# Designing an antibody against a ParE-like toxin domain

The surface covered by this antibody Fv lay on the ParE-like toxin domain of a bacterial type II toxin-antitoxin protein. It comprised one face of a helix, a neighbouring strand in which hydrophobic residues alternated with lysines, and the surrounding loops. All structures and outcomes here were computed predictions, untested by experiment.

Target sequence: MALKILSTPTFNRVVKKMPARDKKVVDQVVMEITAAPAIGKEKKGDLAGVFVFKFKINKQETLLAYRLLPDKRKPQEVVLLNIGSHENFYTIMKR

Starting design: VH: EVQLVQSGAEVKKPGASVKVSCKASGYTFTIYFMHWVRQAPGQGLEWIGYIYLAYGDTTYRRKFQGRVTMTADTSTSTVYMELSSLRSEDTAVYYCARPVSWGEGEDYWGQGTLVTVSS VL: DVQVTQSPSSLSASVGDRVTITCRSSQSLYDYDGDSSLSWYLHKPGKAPQLLIYEASSRASGVPDRFSGSGSGTDFTLTISSLQPEDFATYYCQQSKSEYYTFGQGTKVEIK

In silico complex, binder last:
């Protein structure tokens, strides 16, 4: 069964500006996360419960942050929180 | 489940080329790197290079630049490594590998392919 | 290119011994998140390499807790707290910060 996918305005805004080729890669990453939700690194502290997956868009290391709801053991939904390079990635999410 | 299955052993003469295959299953292989690593008899592990299929990006260790080519067939989920101008010191077991993802506690290796270069 | 150098190249030990292997990188392996991109592998002839430790100190799935990794930046250590018969193998450190897999020279752990 496929997990339900939700996304934030922050995530949507970044993806909207991407060329079609890059959006296709993001779609493939989202597919992988829904098939294997534990592949992201679970963050701690202020970002507890947030998972981050690293991949590349045009040779640039790119992060995708997500939550698993209601919990990581039996998730029903993936909430896509943010996507971008390392600079300010976590700062934006802590707000 | 993730599996990497490599082609069978090869025997080659010096100056020839070899093309080793690695078929991937159980994951979205286009968004992961596929690395090639070899081990010659009595030697350590030696990284050869990688391919990232989403953009067709390849990177090769300098010593192999010009002799190695990595390609893929997305319709069969198969990666190829071709090594040309073979020498006896290229005799080795060649592995394909999907590296551990940041945060994921597993990597995956093919079973290895013995390439023997002898006159 | 980032170089990693292991020490010692070989050692002899008995079952039950504490074993320590070191790895030094020519450049810092810190990433933006403060993790160190350093892995430890166990390798036996005729088998694919086995991941033991990733990100300097995280144990891979299914790896016994007698294996531990420590260190950061440029200096790293693999410790086997009580050596078992199946642990006689060659161990490699490997860096991945530069997107190259760079392996150390290996440390062969032998009986006696």
């Amino acid at each position: 069964m496929a997990l339900k996918i939700l996304s934030t305005p922050t995530f949507n805004r970044v993806v909207k500006k991407m060329p079609a080729r890059d959006k296709k890669v993001v779609d493939q990453v989202v597919m992988e996360i829904t098939a294997a939700p534990a592949i992201g690194k679970e963050k701690k502290g202020d970002l507890a419960g947030v998972f981050v997956f690293k991949f590349k868009i045009n040779k640039q290391e790119t992060l995708l942050a997500y939550r698993l709801l209601p919990d990581k053991r039996k998730p029903q939904e993936v909430v896509l929180l943010n996507i971008g390079s390392h600079e300010n990635f976590y700062t934006i999410m802590k707000r | 489940e993730v599996q990497l299955v490599q082609s069978g052993a090869e025997v080659k003469k010096p100056g020839a080329s070899v093309k080793v295959s690695c078929k991937a299953s159980g994951y979205t292989f286009t968004i992961y790197f596929m690395h090639w690593v070899r081990q010659a008899p009595g030697q350590g592990l030696e990284w050869i290079g990688y391919i990232y299929l989403a953009y067709g990006d390849t990177t090769y260790r300098r010593k192999f630049q010009g002799r190695v080519t990595m390609t893929a067939d997305t319709s069969t989920s198969t990666v190829y490594m071709e090594l040309s101008s073979l020498r006896s010191e290229d005799t080795a077991v060649y592995y394909c590998a999907r590296p551990v993802s940041w945060g994921e506690g597993e990597d995956y290796w093919g079973q290895g392919t013995l390439v023997t270069v002898s006159s | 290119d980032v170089q990693v150098t292991q020490s010692p190249s070989s050692l002899s030990a008995s079952v039950g011994d504490r074993v320590t292997i070191t790895c030094r990188s020519s450049q810092s392996l810190y990433d933006y998140d403060g993790d160190s991109s350093l892995s430890w592998y166990l390798h036996k002839p005729g088998k694919a390499p086995q991941l033991l430790i990733y990100e300097a100190s995280s144990r891979a799935s299914g790896v016994p807790d007698r294996f531990s990794g420590s260190g950061s930046g440029t200096d790293f250590t693999l410790t086997i707290s009580s050596l078992q018969p199946e642990d006689f193998a060659t161990y490699y450190c490997q860096q991945s910060k530069s997107e190259y897999y760079t392996f150390g020279q290996g440390t062969k752990v032998e009986i006696k």

Residues are numbered sequentially along each chain, not by an antibody scheme. In the starting model, CDR-H1 lay against target Gln28, Val29 and Glu32 on the helix and reached Phe53 on the strand. CDR-H2 spanned the start of that helix and target Lys56 to Lys59, while CDR-H3 met target Ile39, Lys41, Val52 and Lys54. Light-chain carboxylates paired with target Lys41, Lys54 and Lys56. Each variant was made from the best design so far, called the incumbent, and compared with it.

1. For heavy-chain Ile31Pro, predicted binding to the target was far lower. The isoleucine had rested against target Gln28, Val29, Glu32 and Phe53, bridging helix and strand, whereas the proline variant could not be placed reliably. Proline probably filled this space poorly and may have distorted CDR-H1. The starting design remained the incumbent.

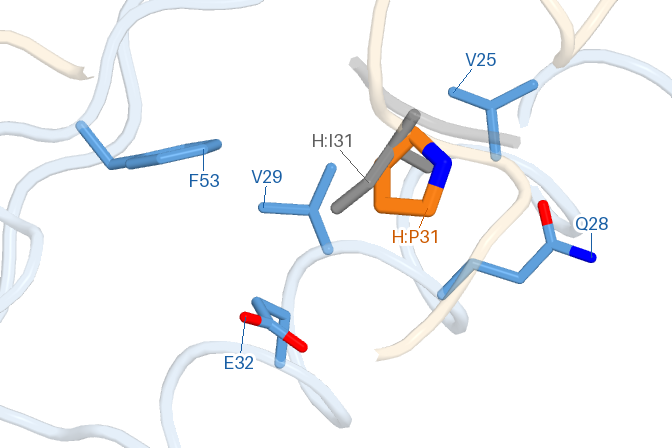
Heavy-chain Ile31Pro is shown with the old side chain in gray, the new one in orange, and target Val25, Gln28, Val29, Glu32 and Phe53 in blue. Throughout, dashed lines are the polar contacts of just the one model drawn; the text counts only contacts that most of the models share.

2. Heavy-chain Asp57Val was predicted to weaken binding and was dropped. The CDR-H2 aspartate had lain against target Lys59, which valine only grazed. Although no salt bridge had been modelled, a carboxylate plausibly suited this lysine better than a branched hydrocarbon did.

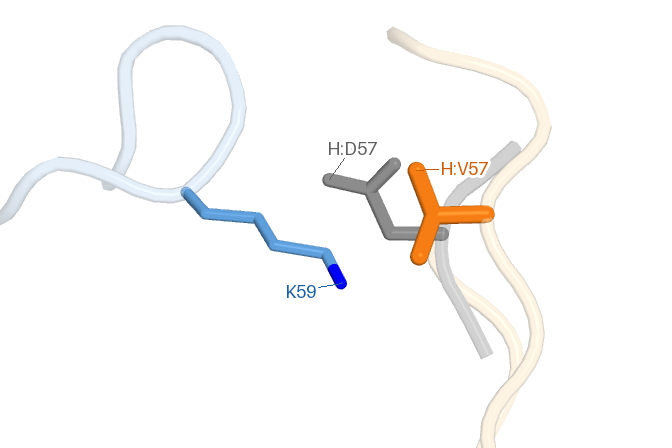
Heavy-chain Asp57Val is shown beside target Lys59.

3. As a result of heavy-chain Thr28Val with light-chain Tyr32Arg, predicted affinity was gained, and this variant became the incumbent. Valine gave up threonine's side-chain hydrogen bond to target Glu32 but kept the backbone one, along with the packing against target Gln28 and Glu32. Arginine leaned on target His86 as tyrosine had, and light-chain Asp33 came near the similarly charged target Glu61. These contacts did not explain the gain, and neither mutation was tested alone.

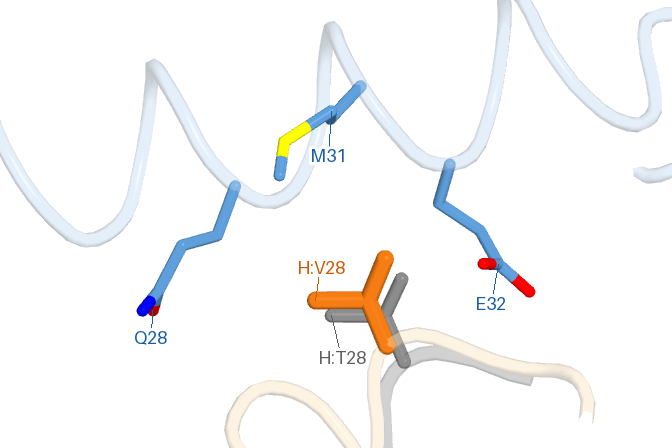
Heavy-chain Thr28Val is shown with target Gln28, Met31 and Glu32.

4. The binder bearing heavy-chain Phe33Asp performed like the incumbent in the predictions and was not kept. The ring had packed against target Lys56, while aspartate found no lasting partner. CDR-H3 also shifted: heavy-chain Ser101 met target Phe53 and Lys54, and heavy-chain Trp102 exchanged its packing on target Lys41 and Val52 for a backbone hydrogen bond with Lys54. Gains and losses may have cancelled.

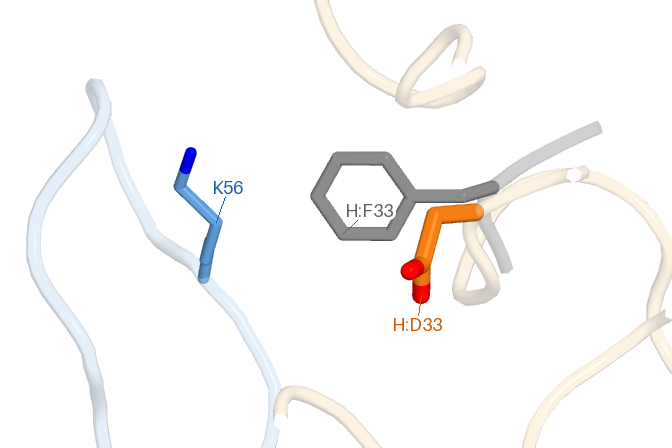
Heavy-chain Phe33Asp is shown beside target Lys56.

5. For heavy-chain Val28Thr/Phe33Asp/Glu104Asn with light-chain Tyr101Phe, computed binding was steady, so the incumbent stayed. Threonine restored its hydrogen bond to target Glu32, while heavy-chain Tyr32 lost its own. Aspartate again gave up target Lys56, with a similar CDR-H3 shift, and heavy-chain Tyr50 hydrogen-bonded to that lysine. Asparagine lost a faint contact with target Ile39, and light-chain position 101 engaged the target in neither form.

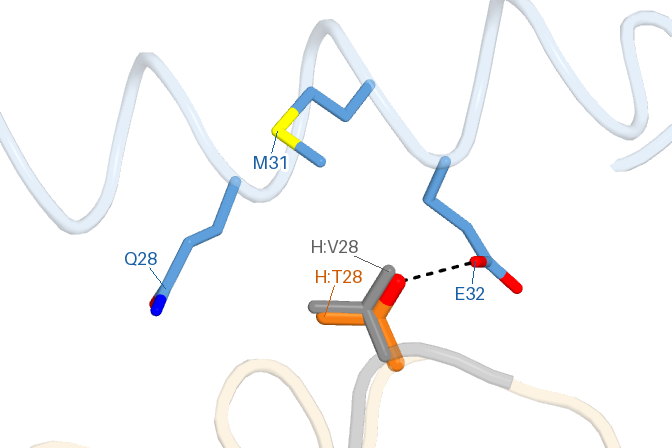
Heavy-chain Val28Thr is shown with target Gln28, Met31 and Glu32.

6. Heavy-chain Val28Asn/Thr30Val with light-chain Arg32Tyr was predicted to weaken binding and was set aside. Asparagine hydrogen-bonded to target Gln28 but lost valine's packing on the helix and its backbone bond to target Glu32. The new valine at position 30 lacked the hydroxyl that had bonded to target Gln28, while tyrosine still met target His86. A looser hold on the helix was a plausible cause, though the light-chain reversion may have contributed.

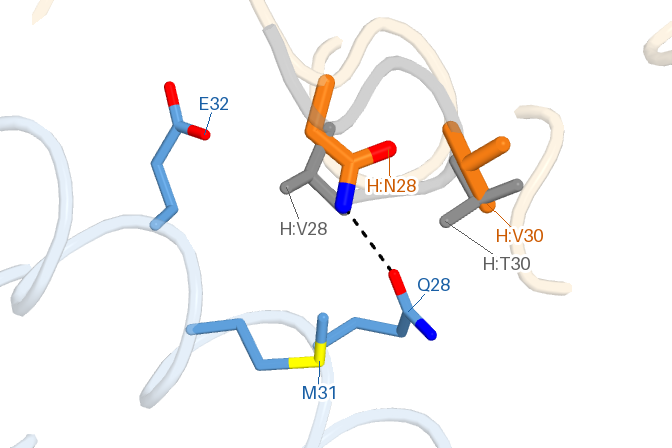
Heavy-chain Val28Asn/Thr30Val is shown with target Gln28, Met31 and Glu32.

7. With heavy-chain Tyr32Phe/Phe33Asp and light-chain Ser37Ile, modelled affinity was gained, and all three were carried forward. Phenylalanine lost tyrosine's hydrogen bond to target Glu32 but packed against Ile39 as well as Glu32 and Phe53. Aspartate left target Lys56, and CDR-H3 shifted as in variant 4. Isoleucine brushed target Lys54, which lost its salt bridge to light-chain Asp33. Since Phe33Asp alone had been neutral, the gain probably involved one or both of the more hydrophobic replacements.

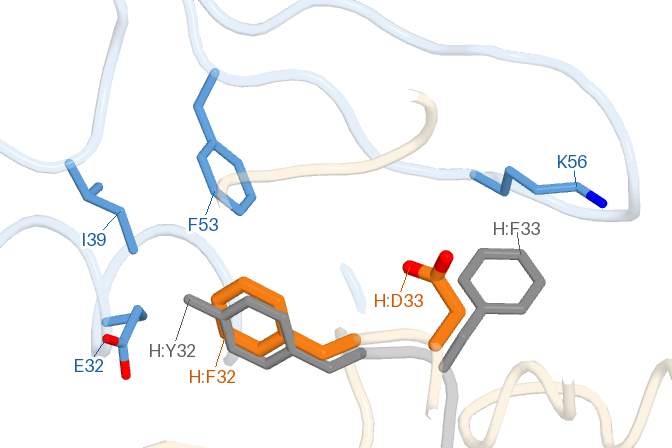
Heavy-chain Tyr32Phe/Phe33Asp is shown with target Glu32, Ile39, Phe53 and Lys56.

8. The binder bearing heavy-chain Gly105Arg outperformed the incumbent in the predictions and replaced it. Neither residue held a steady contact with the target, so the effect was presumably indirect. Glycine permits backbone shapes that other residues disfavour, and replacing it may have reshaped CDR-H3. Heavy-chain Trp102 returned to target Lys41 and Val52, at the expense of its backbone bond to Lys54 and the contacts of heavy-chain Ser101. Heavy-chain Asp33 now formed a salt bridge with target Lys56.

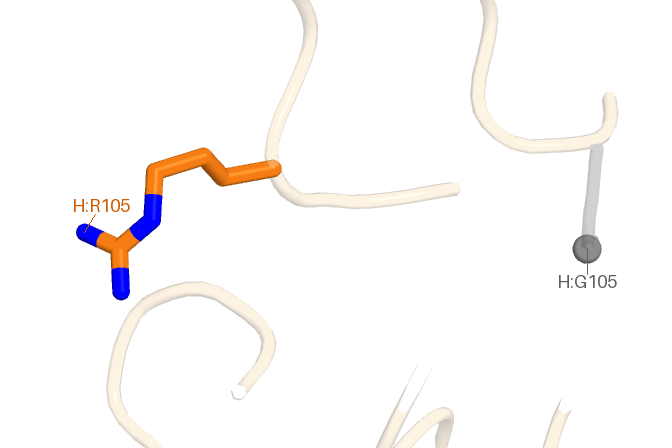
Heavy-chain Gly105Arg is shown with the old binder laid onto the new pose and no target residue near enough to draw.

9. For heavy-chain Ser101Leu, predicted binding was lower, and the incumbent stood. Neither side chain at this CDR-H3 position engaged the target consistently. The only other change separated light-chain Asp33 from target Glu61, which should have eased repulsion, so the contacts left the loss unexplained.

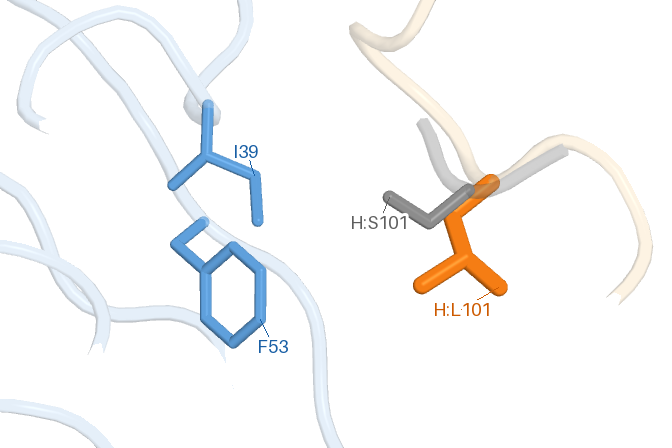
Heavy-chain Ser101Leu is shown with target Ile39 and Phe53.

10. Heavy-chain Thr30Ala/Leu53Pro/Ser101Leu with light-chain Ser36Asp was predicted to strengthen binding, and the whole set was kept. Alanine reduced threonine's hydrogen bond with target Gln28 to a glancing touch, and the other positions had no lasting target contact before or after. The contacts offered no explanation, although loop shape may have mattered. A mutation that was unfavourable alone, Ser101Leu, thus entered the incumbent as part of a favourable group.

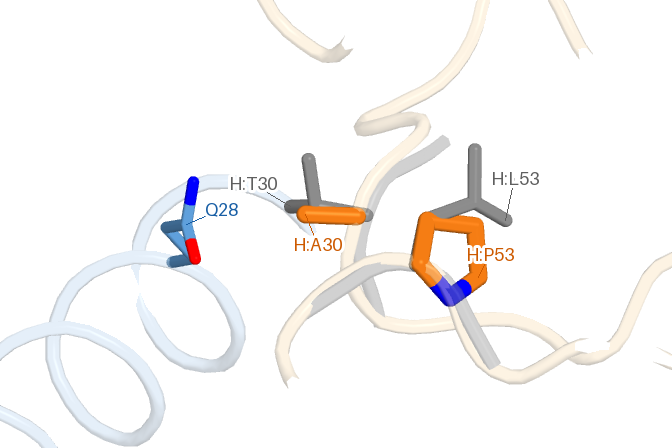
Heavy-chain Thr30Ala/Leu53Pro is shown with target Gln28.

11. As a result of heavy-chain Tyr27Arg/Ala30Asn with light-chain Glu55Trp, predicted affinity was lost, and the variant was dropped. Arginine formed a salt bridge with target Glu32, which tyrosine had only grazed, asparagine hydrogen-bonded to target Gln28, and CDR-H3 gained contacts with target Ile39. However, tryptophan removed the salt bridge to target Lys41, and heavy-chain Val28 lost its packing on target Gln28 and Met31 and its backbone bond to Glu32. The new contacts apparently did not repay these losses.

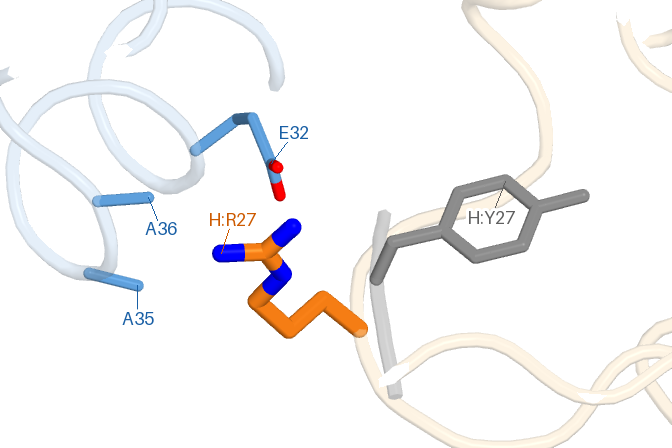
Heavy-chain Tyr27Arg is shown with target Glu32, Ala35 and Ala36.

12. The binder bearing heavy-chain Asp33Leu/Tyr52Arg/Glu104Val and light-chain Arg32Ser fell far below the incumbent in the predictions and was discarded. No reliable complex emerged. In the incumbent, the aspartate and tyrosine had both held target Lys56, the glutamate had met target Ile39, and the arginine had met target His86. Removing a carboxylate and adding a positive charge beside that lysine was a likely difficulty, though no mutation could be singled out.

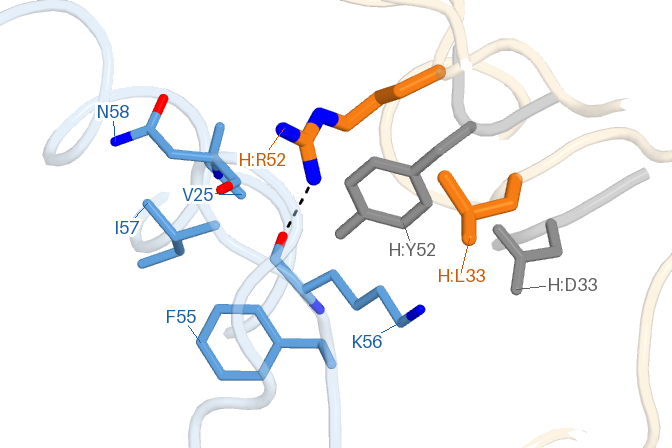
Heavy-chain Asp33Leu/Tyr52Arg is shown with target Val25, Phe55, Lys56, Ile57 and Asn58.

13. For light-chain Arg32Gln, modelled binding was steady, and arginine was retained. Glutamine lay against target His86 just as arginine had, suggesting that this CDR-L1 position did not need a positive charge.

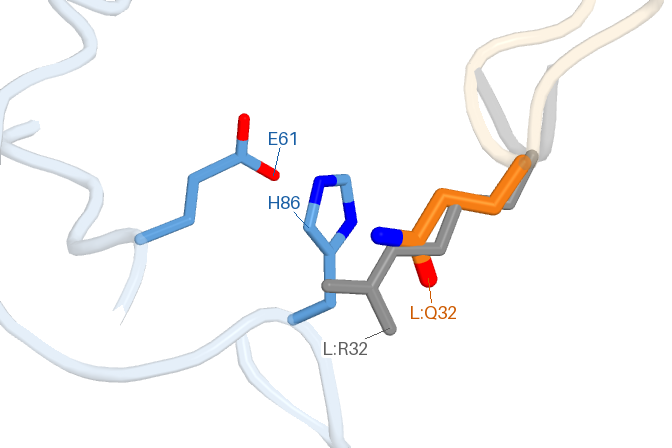
Light-chain Arg32Gln is shown with target Glu61 and His86.

14. Heavy-chain Val28Thr/Asp33Glu/Leu101Ser was predicted to leave binding about unchanged and was not adopted. Threonine traded packing on target Met31 for a hydrogen bond to target Glu32, and serine, like leucine, had no steady partner. Glutamate preserved the salt bridge to target Lys56, which also gained a hydrogen bond from heavy-chain Tyr50. Either carboxylate seemed able to serve that lysine.

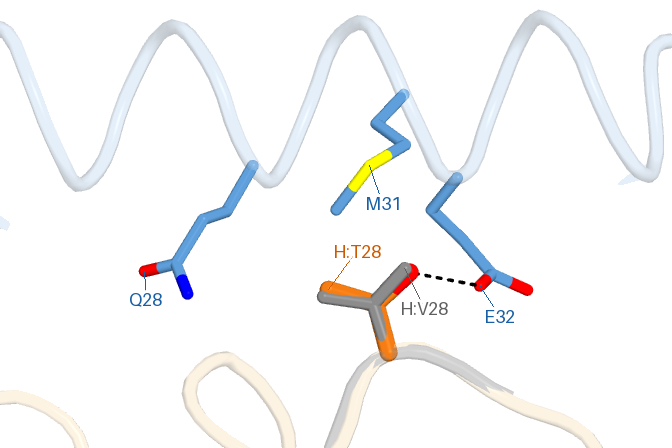
Heavy-chain Val28Thr is shown beside target Gln28, Met31 and Glu32.

15. As a result of heavy-chain Tyr52Gln/Gly103Tyr, much predicted affinity was lost, and the incumbent stayed. Glutamine only skimmed target Lys56, where tyrosine had packed and hydrogen-bonded to the backbone. The new CDR-H3 tyrosine pressed against target Ala38 and Ile39, in a loop that glycine had lightly touched. Despite some new polar contacts elsewhere, heavy-chain Ile31, Trp102 and Glu104 lost their packing on target Phe53, Val52 and Ile39, respectively. The missing ring, crowding by the added one, or both could have been responsible.

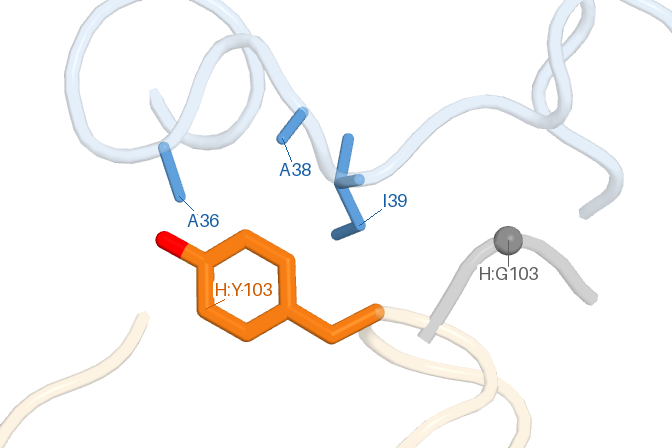
Heavy-chain Gly103Tyr is shown with target Ala36, Ala38 and Ile39, with the old binder laid onto the new pose.

The best design was variant 10, which had a confidently modelled interface and was predicted to bind far better than the start. It carried heavy-chain Thr28Val/Thr30Ala/Tyr32Phe/Phe33Asp/Leu53Pro/Ser101Leu/Gly105Arg and light-chain Tyr32Arg/Ser36Asp/Ser37Ile.

Final design: VH: EVQLVQSGAEVKKPGASVKVSCKASGYVFAIFDMHWVRQAPGQGLEWIGYIYPAYGDTTYRRKFQGRVTMTADTSTSTVYMELSSLRSEDTAVYYCARPVLWGEREDYWGQGTLVTVSS VL: DVQVTQSPSSLSASVGDRVTITCRSSQSLYDRDGDDILSWYLHKPGKAPQLLIYEASSRASGVPDRFSGSGSGTDFTLTISSLQPEDFATYYCQQSKSEYYTFGQGTKVEIK

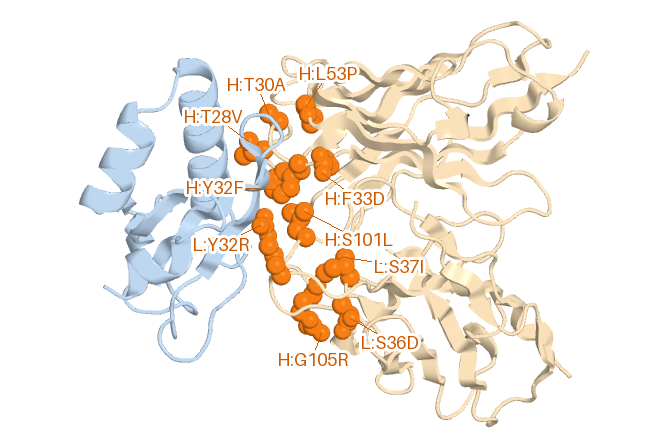
The whole final complex is shown with the target in pale blue, the binder in pale orange, and side chains that differ from the start as orange spheres.

Overall, the predictions favoured hydrophobic packing along the target helix and its junction with the strand: valine or threonine at heavy-chain position 28, with its backbone bond to target Glu32 intact, isoleucine at 31 and phenylalanine at 32. Further aromatic contacts came from heavy-chain Tyr52 on target Lys56, heavy-chain Tyr55 near target Val25 and Ile57, and heavy-chain Trp102 across target Lys41, Val52 and Lys54, although the latter two rings were never mutated.

Around the target's lysines, the favoured design placed carboxylates: heavy-chain Asp33 at Lys56, heavy-chain Asp57 at Lys59, light-chain Asp33 at Lys54, and light-chain Asp35 and Glu55 at Lys41. Arginine or glutamine at light-chain position 32 suited target His86, and arginine was preferred to glycine at heavy-chain position 105 despite having no steady target contact. The predictions argued against proline at heavy-chain position 31 and valine at 57. On the less direct evidence of combined mutations, they also discouraged replacing heavy-chain Tyr52 or light-chain Glu55, putting asparagine at heavy-chain position 28, and adding bulk at heavy-chain Gly103.